Interviewer: This site mixes greasy helical side chains with charges of both signs and a neighbouring strand. How does a small protein complement all that? The target is the bacterial endoribonuclease YoeB: MRNILLDIQAVEDLKWWIQQDKRIALKTMELIETLPDNPFTGKGKPEMLRFNLSGFWSRRITQEHRLVYEVKDDYIRVVSCRYHYRK

The starting minibinder is: MKEKKMDIPFSKEEFRALVQLLIYLRESKSKEGAELLEKVLESIKKGEPEKFIEYMQEVFKFIKRKGAKEVSFPMVIIHNKLEELEEELKKQ

In silico complex, binder last:
């Protein structure tokens, strides 16, 4: 089973949600905790990112915010969980 | 600086427990809780497992002083994580 690794931006985004909006912090947590078991399916309409971002995925947290993560052999790398990605 | 740098990976259960403890710190509405929240997250961001262990031990002391039983299970999960990290550091 893959472990979860948090990138710098993901840590800052999670801190923001924990400090500013508990509801979104918990929703983000629930999405992230499902990734080791179900990285390609589930809530938030997982979509693979295009172009040179092969292996990167996104899920919807809210209308304005996306969870971006990379699926690797041994771990899930959470890249960000605030704002819309633009790539 | 004596700190070893390495990423700090979490299982899904460890991640959930971590977030539950961080939310508790925020909701305590205390300066100590807010400072511990910052320190823990900074140690994860910088990949400083020895600092993460140190700060989480302070979190456990804070929670025990408050008598908060609602986070007892998350504390056990993170305690086991701290032991795993200590063993990993010995291999380094």
């Amino acid at each position: 089973m893959r472990n979860i690794l948090l990138d710098i931006q993901a840590v800052e985004d999670l801190k923001w949600w924990i400090q500013q909006d508990k509801r979104i912090a918990l929703k983000t947590m629930e999405l992230i905790e499902t990734l080791p078991d179900n990285p390609f399916t589930g809530k938030g309409k997982p979509e693979m990112l295009r172009f040179n971002l092969s292996g990167f995925w996104s899920r919807r947290i809210t209308q304005e915010h996306r969870l971006v993560y990379e699926v690797k052999d041994d771990y899930i790398r959470v890249v960000s969980c605030r704002y819309h990605y633009r790539k | 600086m004596k700190e070893k740098k390495m990423d700090i990976p979490f299982s899904k259960e460890e991640f959930r427990a971590l977030v539950q403890l961080l939310i508790y710190l925020r909701e305590s509405k205390s300066k100590e809780g807010a400072e511990l929240l910052e320190k823990v997250l900074e140690s994860i961001k910088k990949g400083e497992p020895e600092k993460f262990i140190e700060y989480m031990q302070e979190v456990f002391k804070f929670i025990k002083r408050k008598g908060a039983k609602e986070v007892s299970f998350p504390m056990v999960i993170i305690h086991n994580k701290l032991e795993e990290l200590e063993e990993e550091l010995k291999k380094q």

Designer: Its first two helices meet the helical surface, and a loop runs along the strand. Every structure and outcome here is a prediction, with no measured affinity behind it.

Interviewer: The first round changes the binder's isoleucine 23 to tyrosine. In helix 1, it touches target Ile18, Lys22 and Leu26. Does the variant bind more tightly than the baseline, our best design so far?

Designer: No, far less tightly, by prediction. No reliable complex emerges, perhaps because the ring is too bulky.

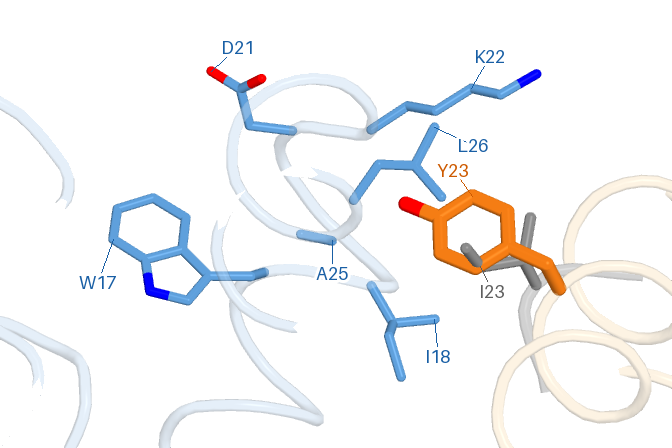
Isoleucine 23 to tyrosine near target Ile18, Lys22 and Leu26, with the old side chain gray, the new one orange and target residues blue. Each close-up shows one of several predicted models, with close polar atoms joined by dashes; the text follows the consensus of the predictions, so the two can differ.

Interviewer: Helix 2's Glu38 forms a salt bridge with target Lys15 and a hydrogen bond with Gln19. Tighter or looser after glutamate 38 to glutamine?

Designer: Much looser, the model says, with no dependable pose. Glutamine can still hydrogen-bond, so the lost charge probably matters.

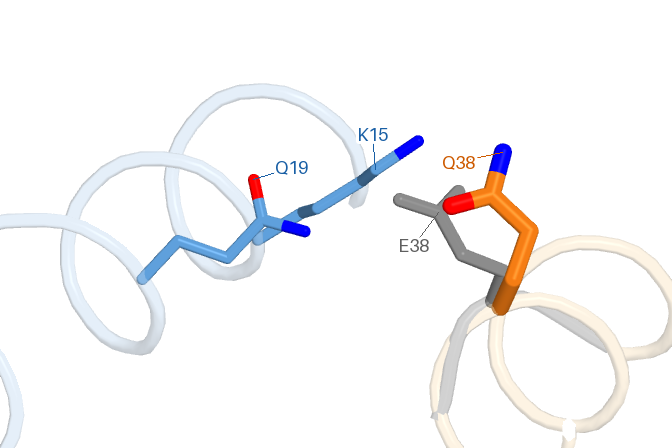
Glutamate 38 to glutamine, with target Lys15 and Gln19.

Interviewer: Helix 1's Arg26 touches target Ile18 and Gln19, hydrogen-bonding to the latter's backbone. If the baseline acquires arginine 26 to leucine, which way does binding move?

Designer: Sharply downward, it is predicted, and the docking becomes uncertain. A shorter, wholly greasy side chain may not suit this partly polar spot.

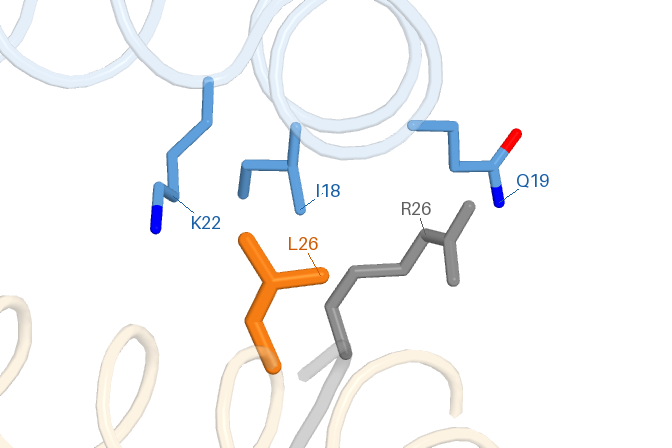
Arginine 26 to leucine, with target Ile18, Gln19 and Lys22.

Interviewer: Lys12, in helix 1, contacts target Met1 and Glu33 and forms a salt bridge with Asp37. Is the binder improved by lysine 12 to tyrosine?

Designer: It appears not; predicted binding worsens greatly, without a convincing pose. A neutral ring presumably serves these acidic neighbours poorly.

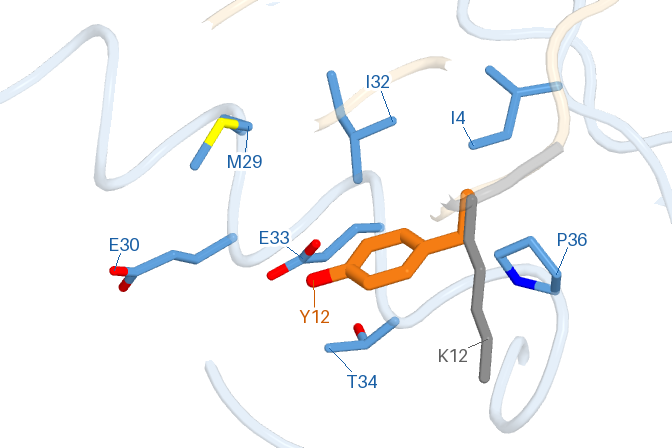
Lysine 12 to tyrosine, overlaid on the earlier design's pose, near target Ile32, Glu33 and Pro36.

Interviewer: With those same starting contacts, does lysine 12 to arginine hurt?

Designer: No, computed binding is essentially unchanged. Arginine still touches Met1 and Glu33 and pairs with Asp37, suggesting either positive side chain serves. The baseline keeps lysine.

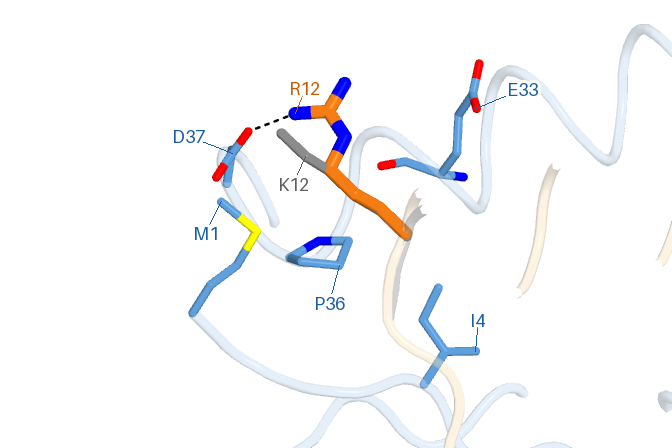
Lysine 12 to arginine, with target Met1, Glu33 and Asp37.

Interviewer: Helix 1's Arg16 lies against target Met29 and forms a salt bridge with Glu33. Would I regret ordering arginine 16 to proline?

Designer: Probably; expected binding gets far worse, with no settled pose. Proline removes the charge and may also distort the helix.

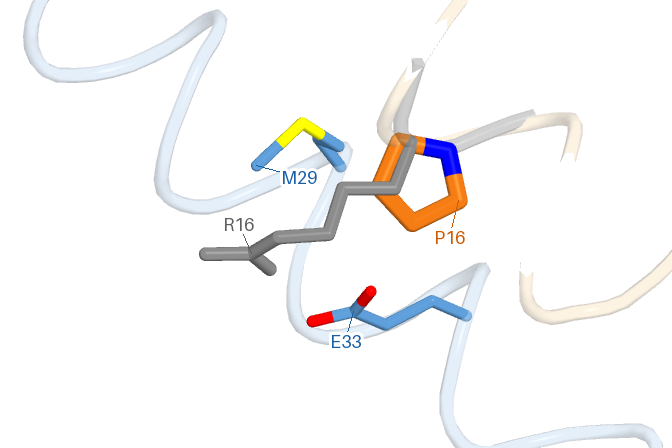
Arginine 16 to proline, overlaid on the earlier design's pose, with target Met29 and Glu33.

Interviewer: The binder's loop residue Phe10 makes a backbone-to-backbone hydrogen bond with target Ile4. Does phenylalanine 10 to tyrosine bind more tightly?

Designer: No, about as tightly, in the model. The bond persists, as it needs no particular side chain, and an added contact with target Leu6 brings no evident gain. Phenylalanine stays.

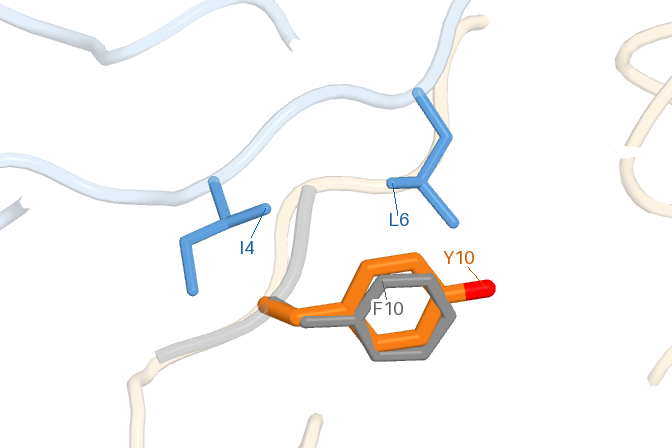
Phenylalanine 10 to tyrosine, with target Ile4 and Leu6.

Interviewer: Back to Arg26, against target Ile18 and Gln19. Tighter or looser after arginine 26 to lysine?

Designer: Predicted tighter, so Lys26 joins the baseline. It touches both residues but drops the hydrogen bond, which therefore seems dispensable. Given leucine's result, a long, positive side chain may be what counts, though the contacts don't explain lysine's advantage.

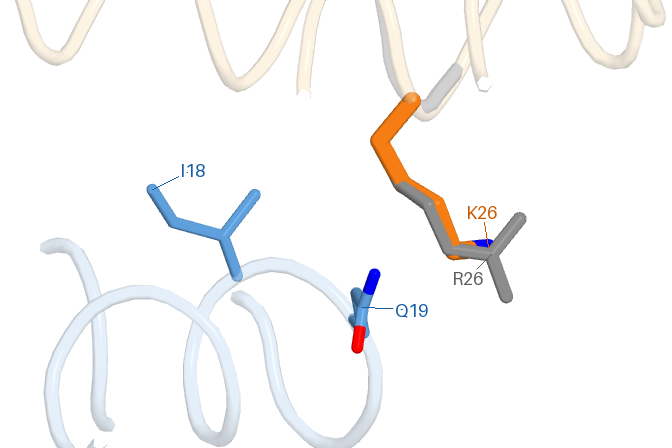
Arginine 26 to lysine, with target Ile18 and Gln19.

Interviewer: Suppose this baseline acquires arginine 16 to glutamine, beside target Met29 and Glu33. Where does binding go?

Designer: Far downward, most likely, with no trustworthy pose predicted. Glutamine suits helices, so losing the Glu33 salt bridge is the likelier cause.

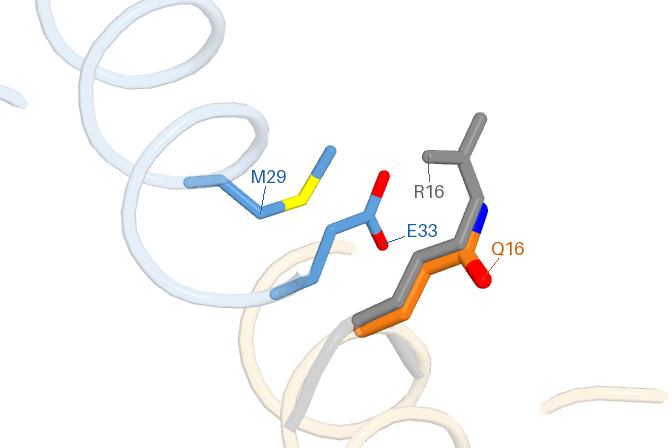
Arginine 16 to glutamine, with target Met29 and Glu33.

Interviewer: Is the binder improved by arginine 16 to lysine, at that same spot?

Designer: It appears not; modelled binding worsens, though less severely. Lysine touches Met29 and Glu33 but makes no salt bridge. Arginine's reach and broad charged tip seem to matter beyond charge alone.

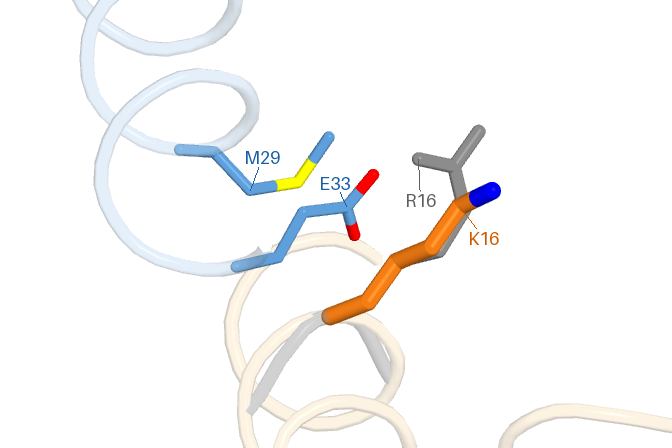
Arginine 16 to lysine, with target Met29 and Glu33.

Interviewer: Helix 1's Glu27 forms a salt bridge with target Lys22. Does glutamate 27 to arginine hurt?

Designer: Yes, it hurts predicted binding badly, leaving the pose unresolved. Attraction to Lys22 presumably becomes repulsion.

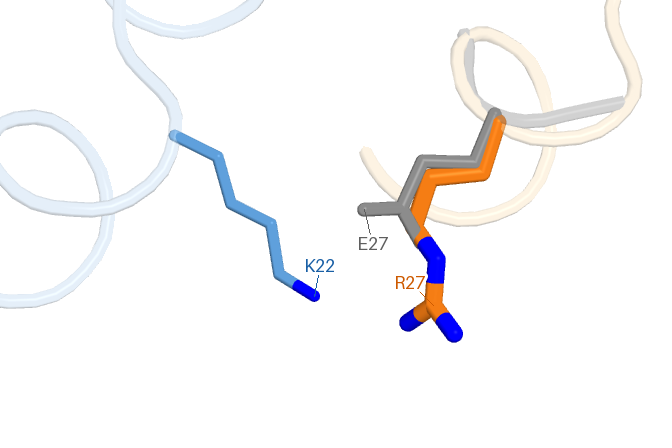
Glutamate 27 to arginine, with target Lys22.

Interviewer: Returning to Ile23, against target Ile18, Lys22 and Leu26, would I regret ordering isoleucine 23 to valine?

Designer: Probably; computed binding gets much worse. Valine keeps Ile18 and Lys22 but loses Leu26, while binder Leu37 picks up Ile18. With tyrosine also faring badly, this position seems to need a close fit in size.

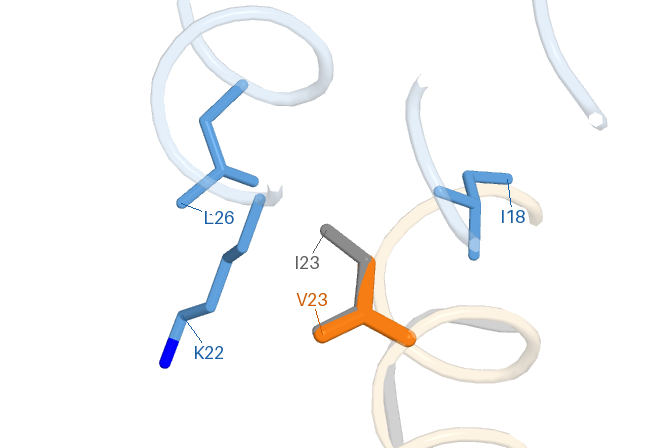
Isoleucine 23 to valine, with target Ile18, Lys22 and Leu26.

Interviewer: The binder's Ile78, in helix 4, has no lasting target contact. Does isoleucine 78 to methionine bind more tightly?

Designer: Yes, far more tightly, by prediction, and it enters the baseline. Methionine makes no lasting contact either, so the interface offers no explanation. Better packing within the binder is only a guess.

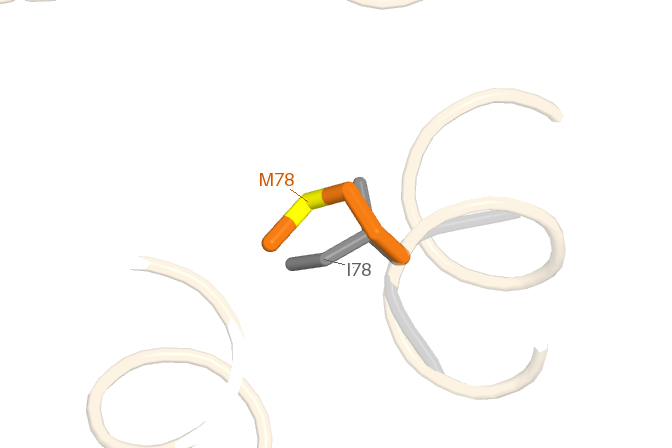
Isoleucine 78 to methionine, with no target residue close enough to draw.

Interviewer: Helix 1's Phe15 nestles among target Ile4, Leu6, Leu14, Met29 and Ile32. Tighter or looser after phenylalanine 15 to alanine?

Designer: Much looser in the prediction, with no credible docking. A methyl group probably leaves that hydrophobic pocket largely empty.

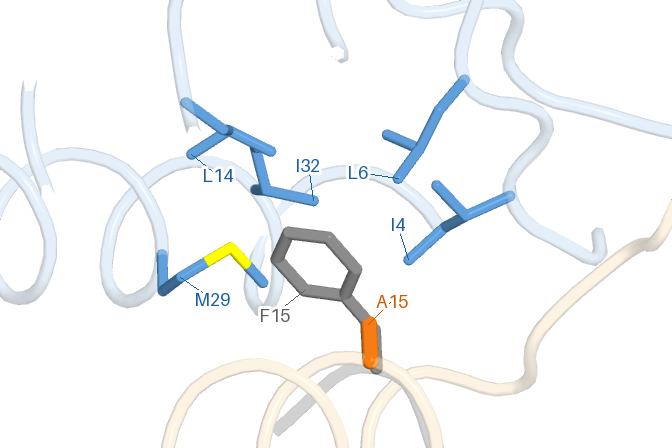
Phenylalanine 15 to alanine, with target Ile4, Leu6, Leu14, Met29 and Ile32.

Interviewer: Helix 2's Lys45 touches target Ile8 and Val11 and forms a salt bridge with Glu12. Which way would lysine 45 to glutamate move binding?

Designer: Steeply downward, the model suggests. Glutamate touches all three, but puts a negative charge beside Glu12, and repulsion likely accounts for the loss.

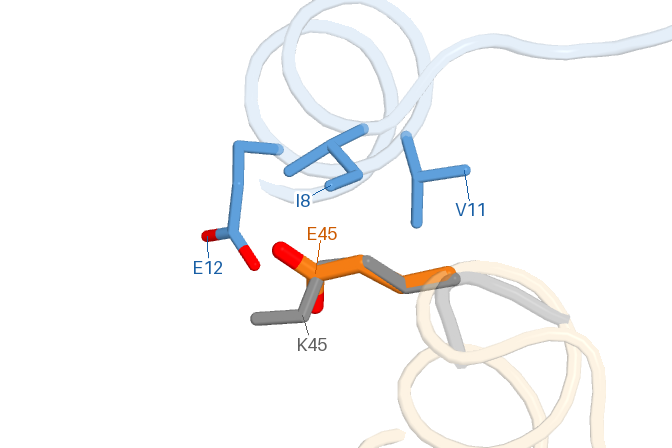
Lysine 45 to glutamate, with target Ile8, Val11 and Glu12.

Interviewer: Helix 1's Gln20 has no consistent target contact. Is the binder improved by glutamine 20 to leucine?

Designer: It appears so; predicted binding strengthens, and the mutation is kept. Leucine rests against target Met29, plausibly extending the hydrophobic interface.

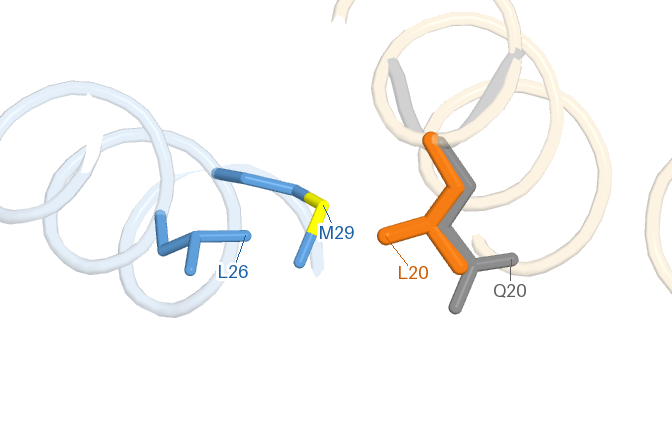
Glutamine 20 to leucine, with target Leu26 and Met29.

Interviewer: Which design comes out best overall?

Designer: The one carrying Lys26, Met78 and Leu20. Its interface is confidently modelled, and its predicted binding far exceeds the starting design's. Its sequence is: MKEKKMDIPFSKEEFRALVLLLIYLKESKSKEGAELLEKVLESIKKGEPEKFIEYMQEVFKFIKRKGAKEVSFPMVIMHNKLEELEEELKKQ

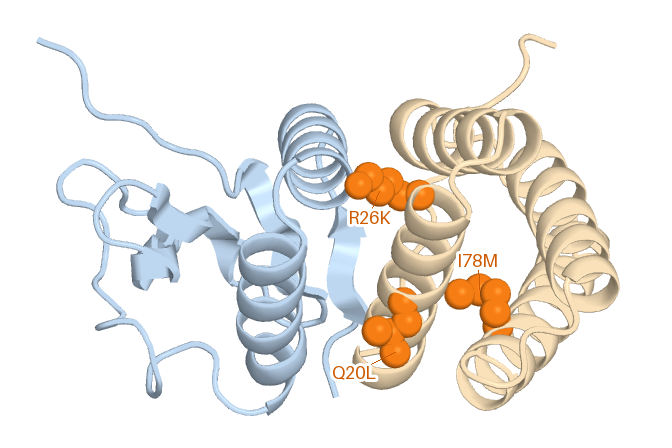
The final complex, with the target pale blue, the binder pale orange and the side chains that differ from the start as orange spheres.

Interviewer: So what does this target want from a binder?

Designer: The predictions favor fitted hydrophobic side chains: Phe15 in the pocket, Ile23 reaching target Leu26, and Leu20 against target Met29. Around these, they favor opposite charges: binder Lys12 or Arg12 with target Asp37, Arg16 with Glu33, Glu27 with Lys22, Glu38 with Lys15, and Lys45 with Glu12. Lysine does best of those tried at binder position 26, either phenylalanine or tyrosine serves at 10, and Met78 helps for unexplained reasons. They argue against neutralizing or reversing the paired charges, replacing Arg16 even with lysine, putting leucine at 26, shrinking Phe15, or making Ile23 larger or smaller.